# Shaping a nanobody interface against an Rrf2 family regulator

The starting design was a 123-residue nanobody (VHH) set against helices and loops of an Rrf2 family transcriptional regulator from Ignavibacteriota. Every structure and effect described here was predicted, and none rests on a binding measurement.

Target sequence: MYMLYSKSSEYVVRALVYLAMKDNADFIMVKEISEHTEIPQPFLSKIFQDISRAKWITSKKGKNGGVKLAVNPAKLKLLDVISYFDGMQDYSRCMFGHKECGVSSKCALHNKCSDLKNEIYDFLNSTTIADFTSIWKKENKVSLKELKIF

Starting nanobody: QVQLQESGGGLVQAGSSLRLACAATGSVSSIQVAGWYRQAPGKQRGMVAIIFPSLSANYADSVKGRFTISRDNAKNTVYLQMNSLKPEDTATYYCHAIIYQFVGGRLVRFEYWGQGTQVTVSS

Here is the predicted structure of the unmutated complex.
């Protein structure tokens, strides 16, 4: 069960983190990204079409083709990535089954739920793709294939 | 149902400024991602600017430094400030939005386009 976002958003974040780790010097082939991220290549190709429409990558066809980041990963926030692919579905709903969470005077836990949702929003809006690369290098000396924990 | 309504287009001289607005009306929960696209006669519709929930924005190279996209979430409205207009900016400008709406108690992602507003820049 995913708590905050879909499988697609997980894969998108994983692919973007991989590109950020590679220093963006050259275009990287989709096959290489698929192998190191363990994302199936057909699915990864679909993801990159959407990412390209958001202008987060550029692509090049041909012998030395592939993809690379078109934005500074230190400015690419999780909020924007998740919103683009999933929206904020779980944050707009009441944690206890009401249809909407907002200014409902009937919810006994409204203030506590609102505070938690604000903390989650602030986390997503303050965490960037570059933060994952820094944390990964510092905290976990594991291969990029093990980034599944995203 | 949601509708996107563009406004602010018109005929102006080169070097002038215009501000486009795109208002979302109807059963709107939130705009997540919005953008402006344009299409000149005989050409494909192309991206002009995209704005994300963080207020980060991406621009086409041809408009960087002259155009600014912004949003007012309280009004569900997206703006495009167009400065230093050139004849090459002449096009129909379309608003695009990714909007989430409740359907059967679930938020569902929809994409909407406006009907377009004409911007004509004369020499």
């Amino acid at each position: 069960m995913y708590m905050l976002y879909s499988k697609s958003s997980e894969y998108v974040v994983r692919a973007l983190v991989y590109l950020a780790m590679k220093d963006n010097a050259d275009f990287i082939m989709v096959k290489e990204i698929s192998e190191h991220t363990e994302i199936p290549q057909p699915f990864l190709s679909k993801i990159f079409q959407d990412i390209s429409r958001a202008k987060w990558i550029t692509s090049k066809k041909g012998k030395n083709g592939g993809v690379k980041l078109a934005v500074n990963p230190a400015k690419l926030k999780l909020l924007d990535v998740i919103s683009y692919f999933d929206g904020m579905q779980d944050y707009s709903r009441c944690m206890f089954g009401h249809k909407e969470c907002g200014v409902s005077s009937k919810c006994a836990l409204h203030n506590k739920c609102s505070d938690l949702k604000n903390e989650i929003y602030d986390f997503l809006n303050s965490t960037t793709i570059a933060d994952f690369t820094s944390i990964w290098k510092k905290e976990n000396k594991v291969s990029l294939k093990e980034l599944k924990i995203f | 149902q949601v509708q996107l309504q563009e406004s602010g287009g018109g005929l102006v001289q080169a070097g002038s400024s215009l501000r486009l607005a795109c208002a979302a009306t109807g059963s709107v929960s939130s705009i997540q991602v919005a953008g402006w696209y344009r299409q000149a006669p005989g050409k494909q519709r192309g991206m002009v600017a995209i704005i994300f929930p963080s207020l980060s924005a991406n621009y086409a190279d041809s408009v960087k430094g002259r155009f600014t996209i912004s949003r007012d979430n309280a009004k569900n409205t997206v703006y495009l400030q167009m400065n230093s207009l050139k004849p090459e900016d002449t096009a129909t400008y379309y608003c695009h939005a990714i909007i989430y709406q409740f359907v059967g108690g679930r938020l569902v992602r929809f994409e909407y386009w406006g009907q377009g507003t004409q911007v004509t820049v004369s020499s």

Residues are numbered sequentially along each chain, not by an antibody scheme. Of the binder's three variable loops, CDR2 and CDR3 made most of the contacts. In CDR2, Phe52 lay against target Ala54, Trp56 and Asp80, while Ser54 hydrogen-bonded to that aspartate. In CDR3, Ile98 rested on target Tyr84, and Tyr100 and Arg109 hydrogen-bonded to the nearby target backbone. CDR1 contributed Gln32, against target Gly87.

Each design was made from, and compared with, the best so far, called the reference.

## 1. Q32L and P53N

Together, Q32L and P53N greatly reduced predicted binding. Binder Gln32 had touched target Gly87, and Pro53 had fitted against target Leu79, Asp80 and Ser83. The variant could not be placed reliably, so neither substitution could be singled out.

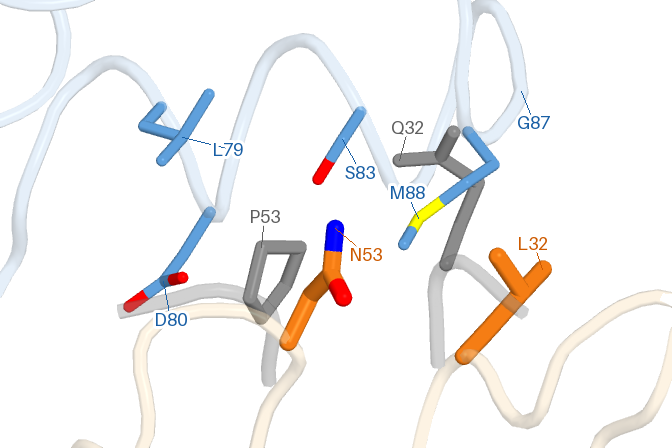
Q32L and P53N near target Leu79, Asp80, Ser83 and Gly87, with old side chains gray, new ones orange and target residues blue. In every panel, a dashed line is a polar contact in that particular model; the text follows the consensus of the predictions, so the two can differ.

## 2. Q32G and V108I

With Q32G and V108I, predicted affinity was far lower than at the start. Glycine removed the side chain that met target Gly87, whereas binder Val108 had made no lasting contact. A looser CDR1 was one possible cause, but no dependable complex emerged to show it.

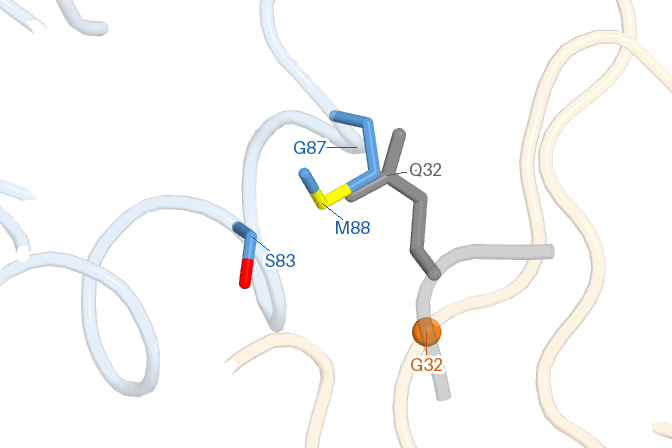
Q32G beside target Ser83, Gly87 and Met88.

## 3. F102Y and V108I

F102Y with V108I improved predicted binding, and both entered the reference. Binder Phe102 had contacted target Glu100; Tyr102 lay against target Asp90 and Arg93, where a ring bearing a hydroxyl may have suited the charged surroundings. Binder Ile108 formed no steady contact, although its share of the gain was not tested separately.

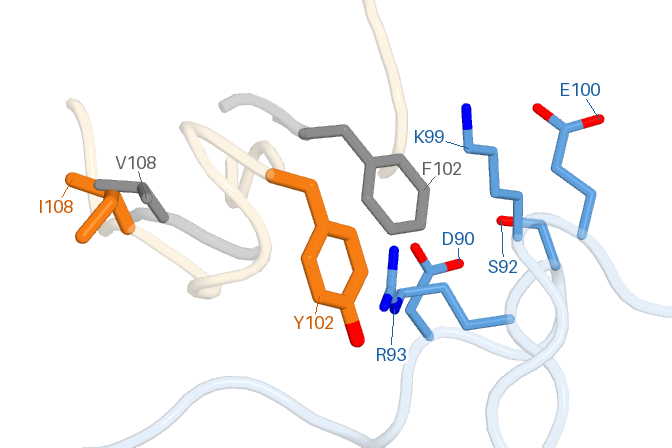
F102Y and V108I, with target Asp90, Arg93 and Glu100.

## 4. S54P and Y102F

S54P and Y102F were predicted to diminish binding severely, leaving the binding mode uncertain. Binder Ser54 had hydrogen-bonded to target Asp80 through both backbone and side chain, and proline has neither an amide hydrogen nor a hydroxyl. Since the starting complex had accommodated binder Phe102, proline seemed the likelier cause.

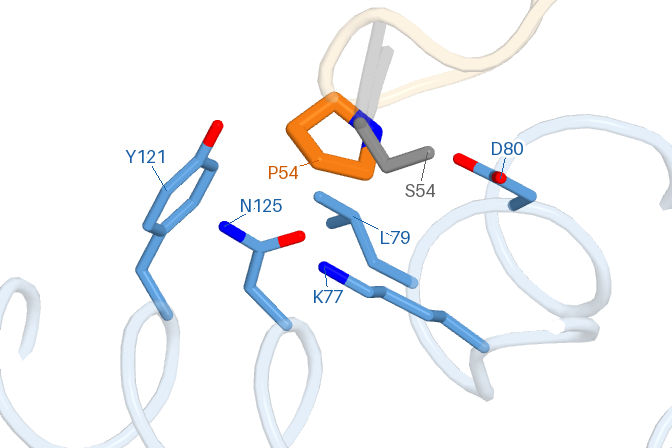
S54P overlaid on the earlier pose, near target Lys77, Leu79 and Asp80.

## 5. S54M

S54M alone gave far lower predicted affinity, with no trustworthy placement. Methionine keeps the backbone amide but trades the hydroxyl for a long, nonpolar chain. This suggested that the site beside target Asp80 favored a small hydrogen-bonding residue.

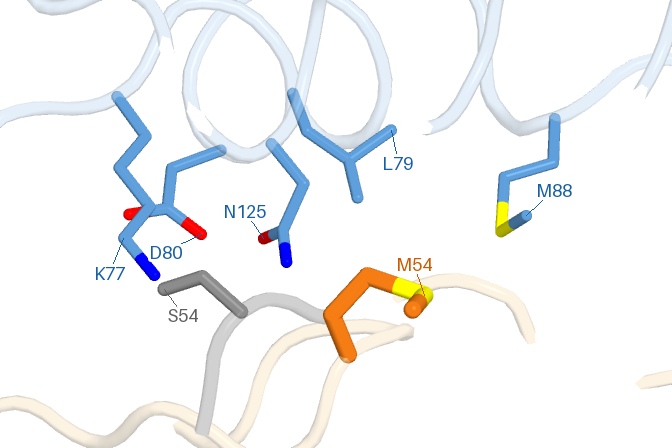
S54M near target Lys77, Leu79 and Asp80.

## 6. I50N and Y102R

Combining I50N with Y102R sharply reduced predicted binding. Binder Ile50 had only grazed target Arg53, Ala54 and Lys55, while Tyr102 had leaned on target Asp90 and Arg93. The new arginine might have been repelled by the latter, but the paired changes and an unresolved complex left the cause open.

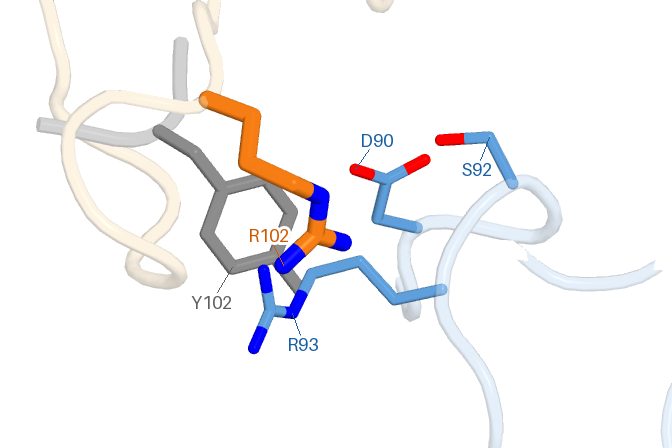
Y102R overlaid on the earlier pose, with target Asp90, Ser92 and Arg93.

## 7. I98Y and Y102T

For I98Y with Y102T, predicted affinity was much lower. Binder position 98 lost its contact with target Tyr84, and position 102 lost target Asp90 and Arg93. Tyrosine may have been too bulky at the first site, or threonine too short at the second. New contacts elsewhere, with target Ser83 and Lys77, did not compensate.

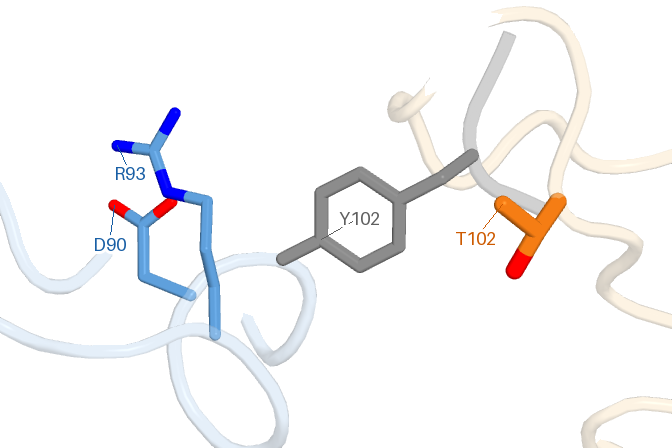
Y102T with target Asp90 and Arg93.

## 8. Y100D

Y100D was predicted to diminish binding greatly, and no reliable arrangement was found. Binder Tyr100 had covered target Asp86 and Gly87 and hydrogen-bonded to the backbone of target Tyr84 and Gly87. Aspartate probably lacked the reach and surface for this, and would have brought negative charge near target Asp86.

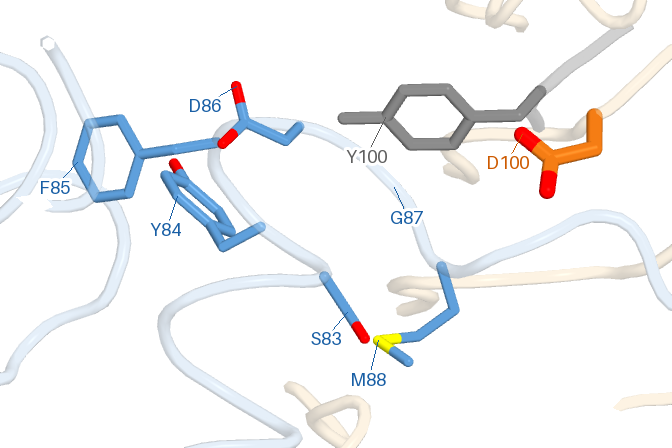
Y100D overlaid on the earlier pose, beside target Tyr84, Asp86 and Gly87.

## 9. N58Y

After N58Y, predicted binding was strongly reduced. Binder Asn58 had hydrogen-bonded to the backbone of target Ala54 and rested against target Lys55. A large ring may not have fitted where the short amide did, though the variant's position was too uncertain to confirm this.

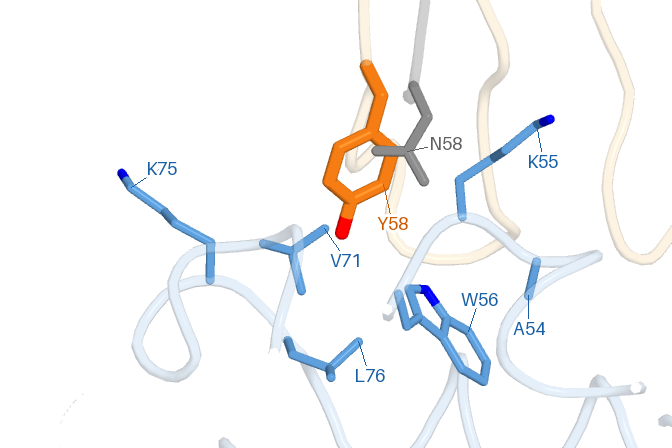
N58Y near target Ala54, Lys55 and Trp56.

## 10. Q32I

Q32I was predicted to boost binding and joined F102Y and V108I in the reference. Binder Gln32 had only skimmed target Ser83, Gly87 and Met88, whereas isoleucine settled against them. Binder Pro53 also exchanged its contact with target Ser83 for one with Met88. Closer packing accompanied the gain, without proving its cause.

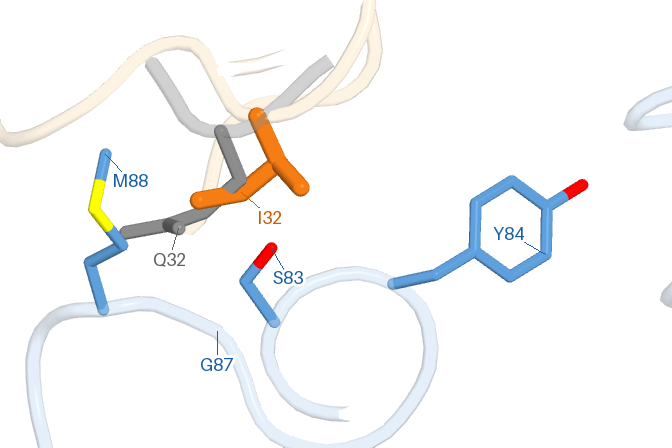
Q32I among target Ser83, Tyr84, Gly87 and Met88.

## 11. I32D

I32D left predicted binding essentially unchanged, and the reference kept isoleucine. Aspartate made only glancing contact with target Ser83, Gly87 and Met88. Perhaps in compensation, binder Ile50 met target Ala54, and binder Tyr100 gained a hydrogen bond to the backbone of target Asp86. Hydrophobic packing at binder position 32 therefore appeared dispensable.

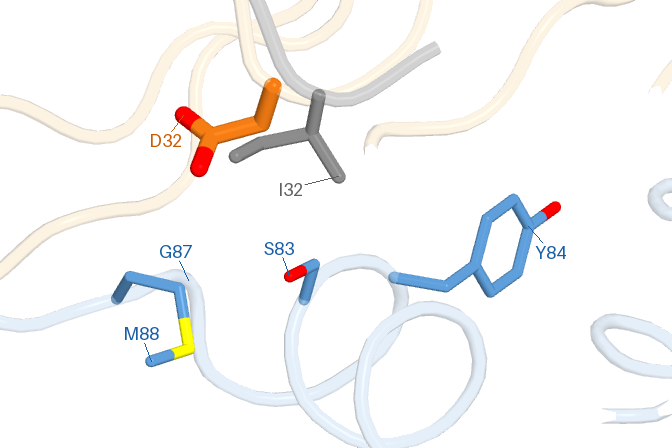
I32D beside target Ser83, Gly87 and Met88.

## 12. F52L and Y102I

The pair F52L and Y102I had far lower predicted affinity and no well-defined complex. Binder Phe52 had nestled against target Ala54, Trp56 and Asp80, and in this reference Tyr102 lay along target Gln89 and Arg93. Branched side chains may have replaced these flat rings poorly, but their separate effects were unknown.

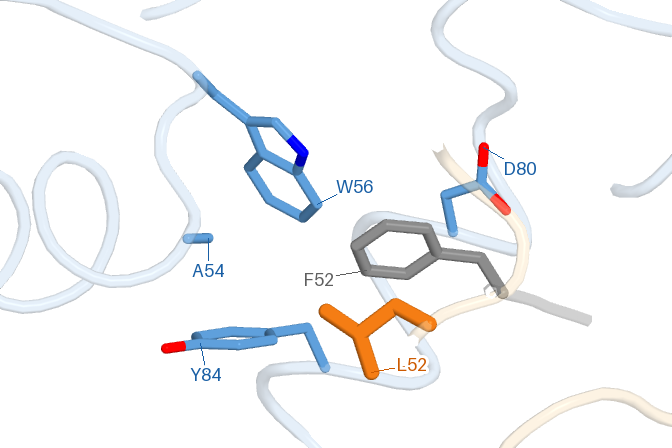
F52L near target Ala54, Trp56, Asp80 and Tyr84.

## 13. S30R and I32Q

S30R with I32Q reduced predicted binding. Binder Ser30 had brushed target Met88 and Gln89, but arginine found no steady partner, and glutamine touched target Ser83 and Met88 only lightly. The salt bridge from binder Glu111 to target Arg53 also disappeared. Undoing design 10 could have explained the decline, so the arginine's effect remained unclear.

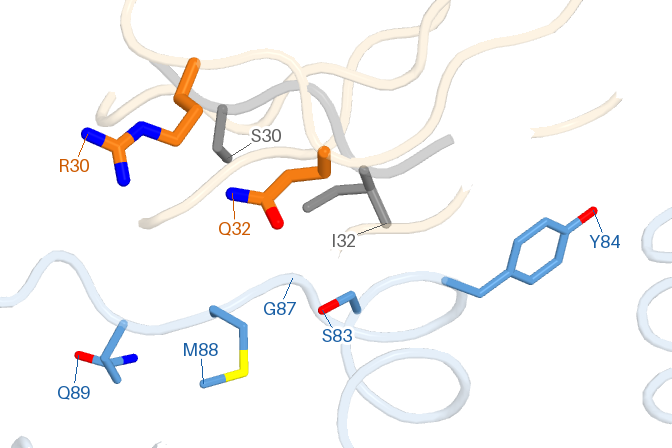
S30R and I32Q with target Ser83, Gly87, Met88 and Gln89.

## 14. Y100Q and E111V

Y100Q and E111V were predicted to diminish binding steeply. They removed the ring that lay over target Asp86 and Gly87, along with the charge that paired with target Arg53. Either loss could have mattered, and the variant gave no credible geometry to distinguish them.

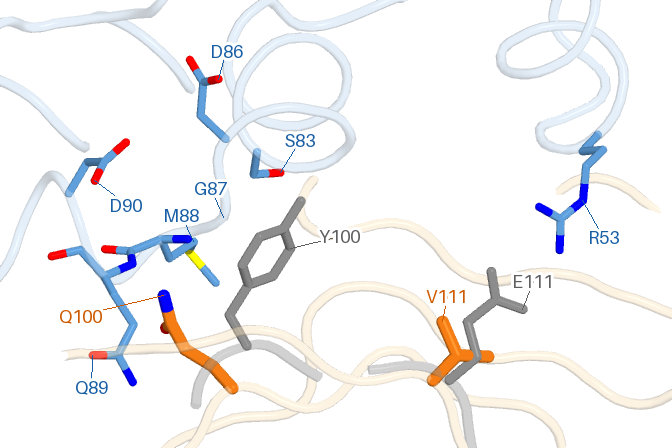
Y100Q and E111V overlaid on the earlier pose, near target Arg53, Asp86 and Gly87.

## 15. S29N, I32A and I98L

With S29N, I32A and I98L, predicted affinity was higher, and all three passed into the reference. Binder Ser29 had scarcely reached target Gln89; now Asn29 and its neighbor Ser30 both hydrogen-bonded to the backbone of target Met88. Binder Ala32 met target Tyr84 in place of Ser83, Gly87 and Met88. Binder Leu98 kept the contact with target Tyr84 and added Arg53.

The smaller alanine may have let CDR1 settle against the target backbone, but no substitution was tested alone. Some contacts were lost, including those of binder Pro53 with target Asp80 and Met88.

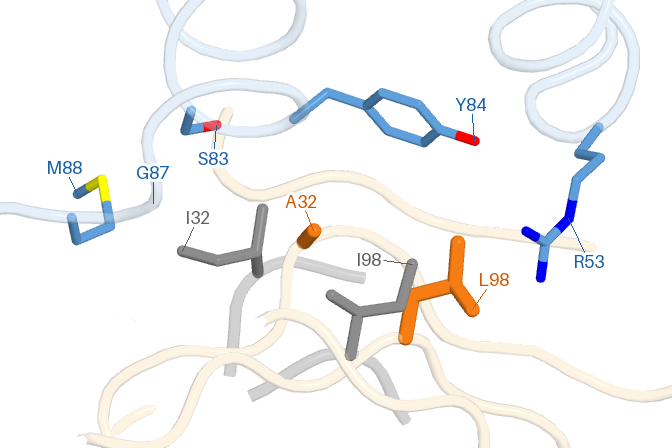
I32A and I98L with target Arg53, Tyr84 and Met88.

## 16. P53I

Following P53I, predicted binding was about the same, so proline stayed. Binder Ile53 preserved the contact with target Leu79, reached Met88 and, having an amide hydrogen, formed a backbone hydrogen bond to target Asp80. These additions brought no clear benefit, perhaps because proline's rigidity was lost.

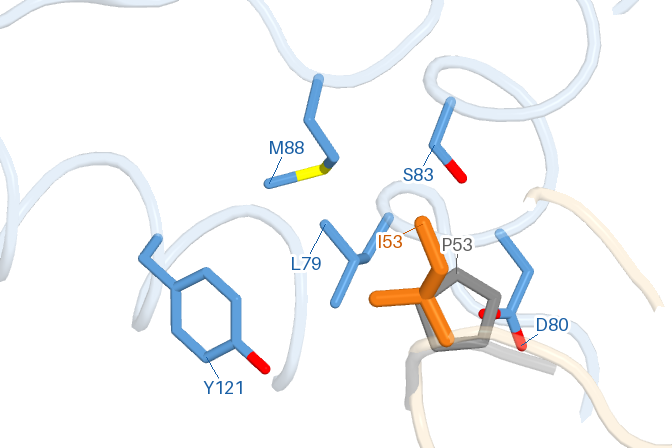
P53I near target Leu79, Asp80 and Met88.

## 17. P53G

P53G greatly reduced predicted binding and left the nanobody without a convincing placement. Glycine has no side chain to set against target Leu79, and it frees the backbone. Since proline and isoleucine both served, the position seemed to need nonpolar bulk, conformational restraint or both.

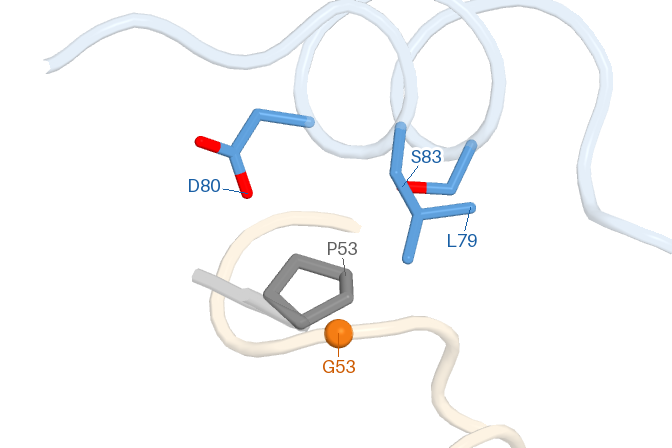
P53G beside target Leu79, Asp80 and Ser83.

## The final design and its lessons

Design 15 was the best overall, carrying S29N, Q32A, I98L, F102Y and V108I. Its predicted affinity was far higher than the starting design's, and its interface was modelled with confidence.

Final nanobody: QVQLQESGGGLVQAGSSLRLACAATGSVNSIAVAGWYRQAPGKQRGMVAIIFPSLSANYADSVKGRFTISRDNAKNTVYLQMNSLKPEDTATYYCHALIYQYVGGRLIRFEYWGQGTQVTVSS

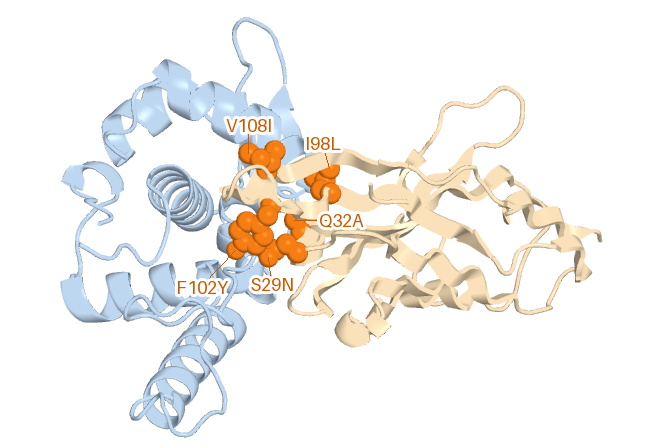
The final complex, with the target pale blue, the binder pale orange and side chains that differ from the start as orange spheres.

In CDR2, the predictions favored aromatic Phe52 against target Trp56, proline or isoleucine at 53 against target Leu79, and small, polar Ser54 bonded to target Asp80. In CDR3, they favored aliphatic Leu98 on target Tyr84, Tyr100 along the target backbone from Tyr84 to Gly87, and Tyr102 by target Asp90. Binder Arg109 and Glu111 supplied complementary charges for target Asp50 and Arg53, respectively.

In CDR1, the best model used polar Asn29 and Ser30 to engage the backbone of target Met88, while binder position 32 accepted isoleucine, aspartate or, alongside other changes, alanine. Preferences at binder positions 29, 30, 52, 98, 102 and 111 came only from combined substitutions, and Arg109 was never varied, so these were less certain.

The clearest changes to avoid in the binder were those that, on their own, sharply lowered predicted affinity: glycine at 53, a long methionine at 54, a bulky tyrosine at 58 and aspartate in place of Tyr100.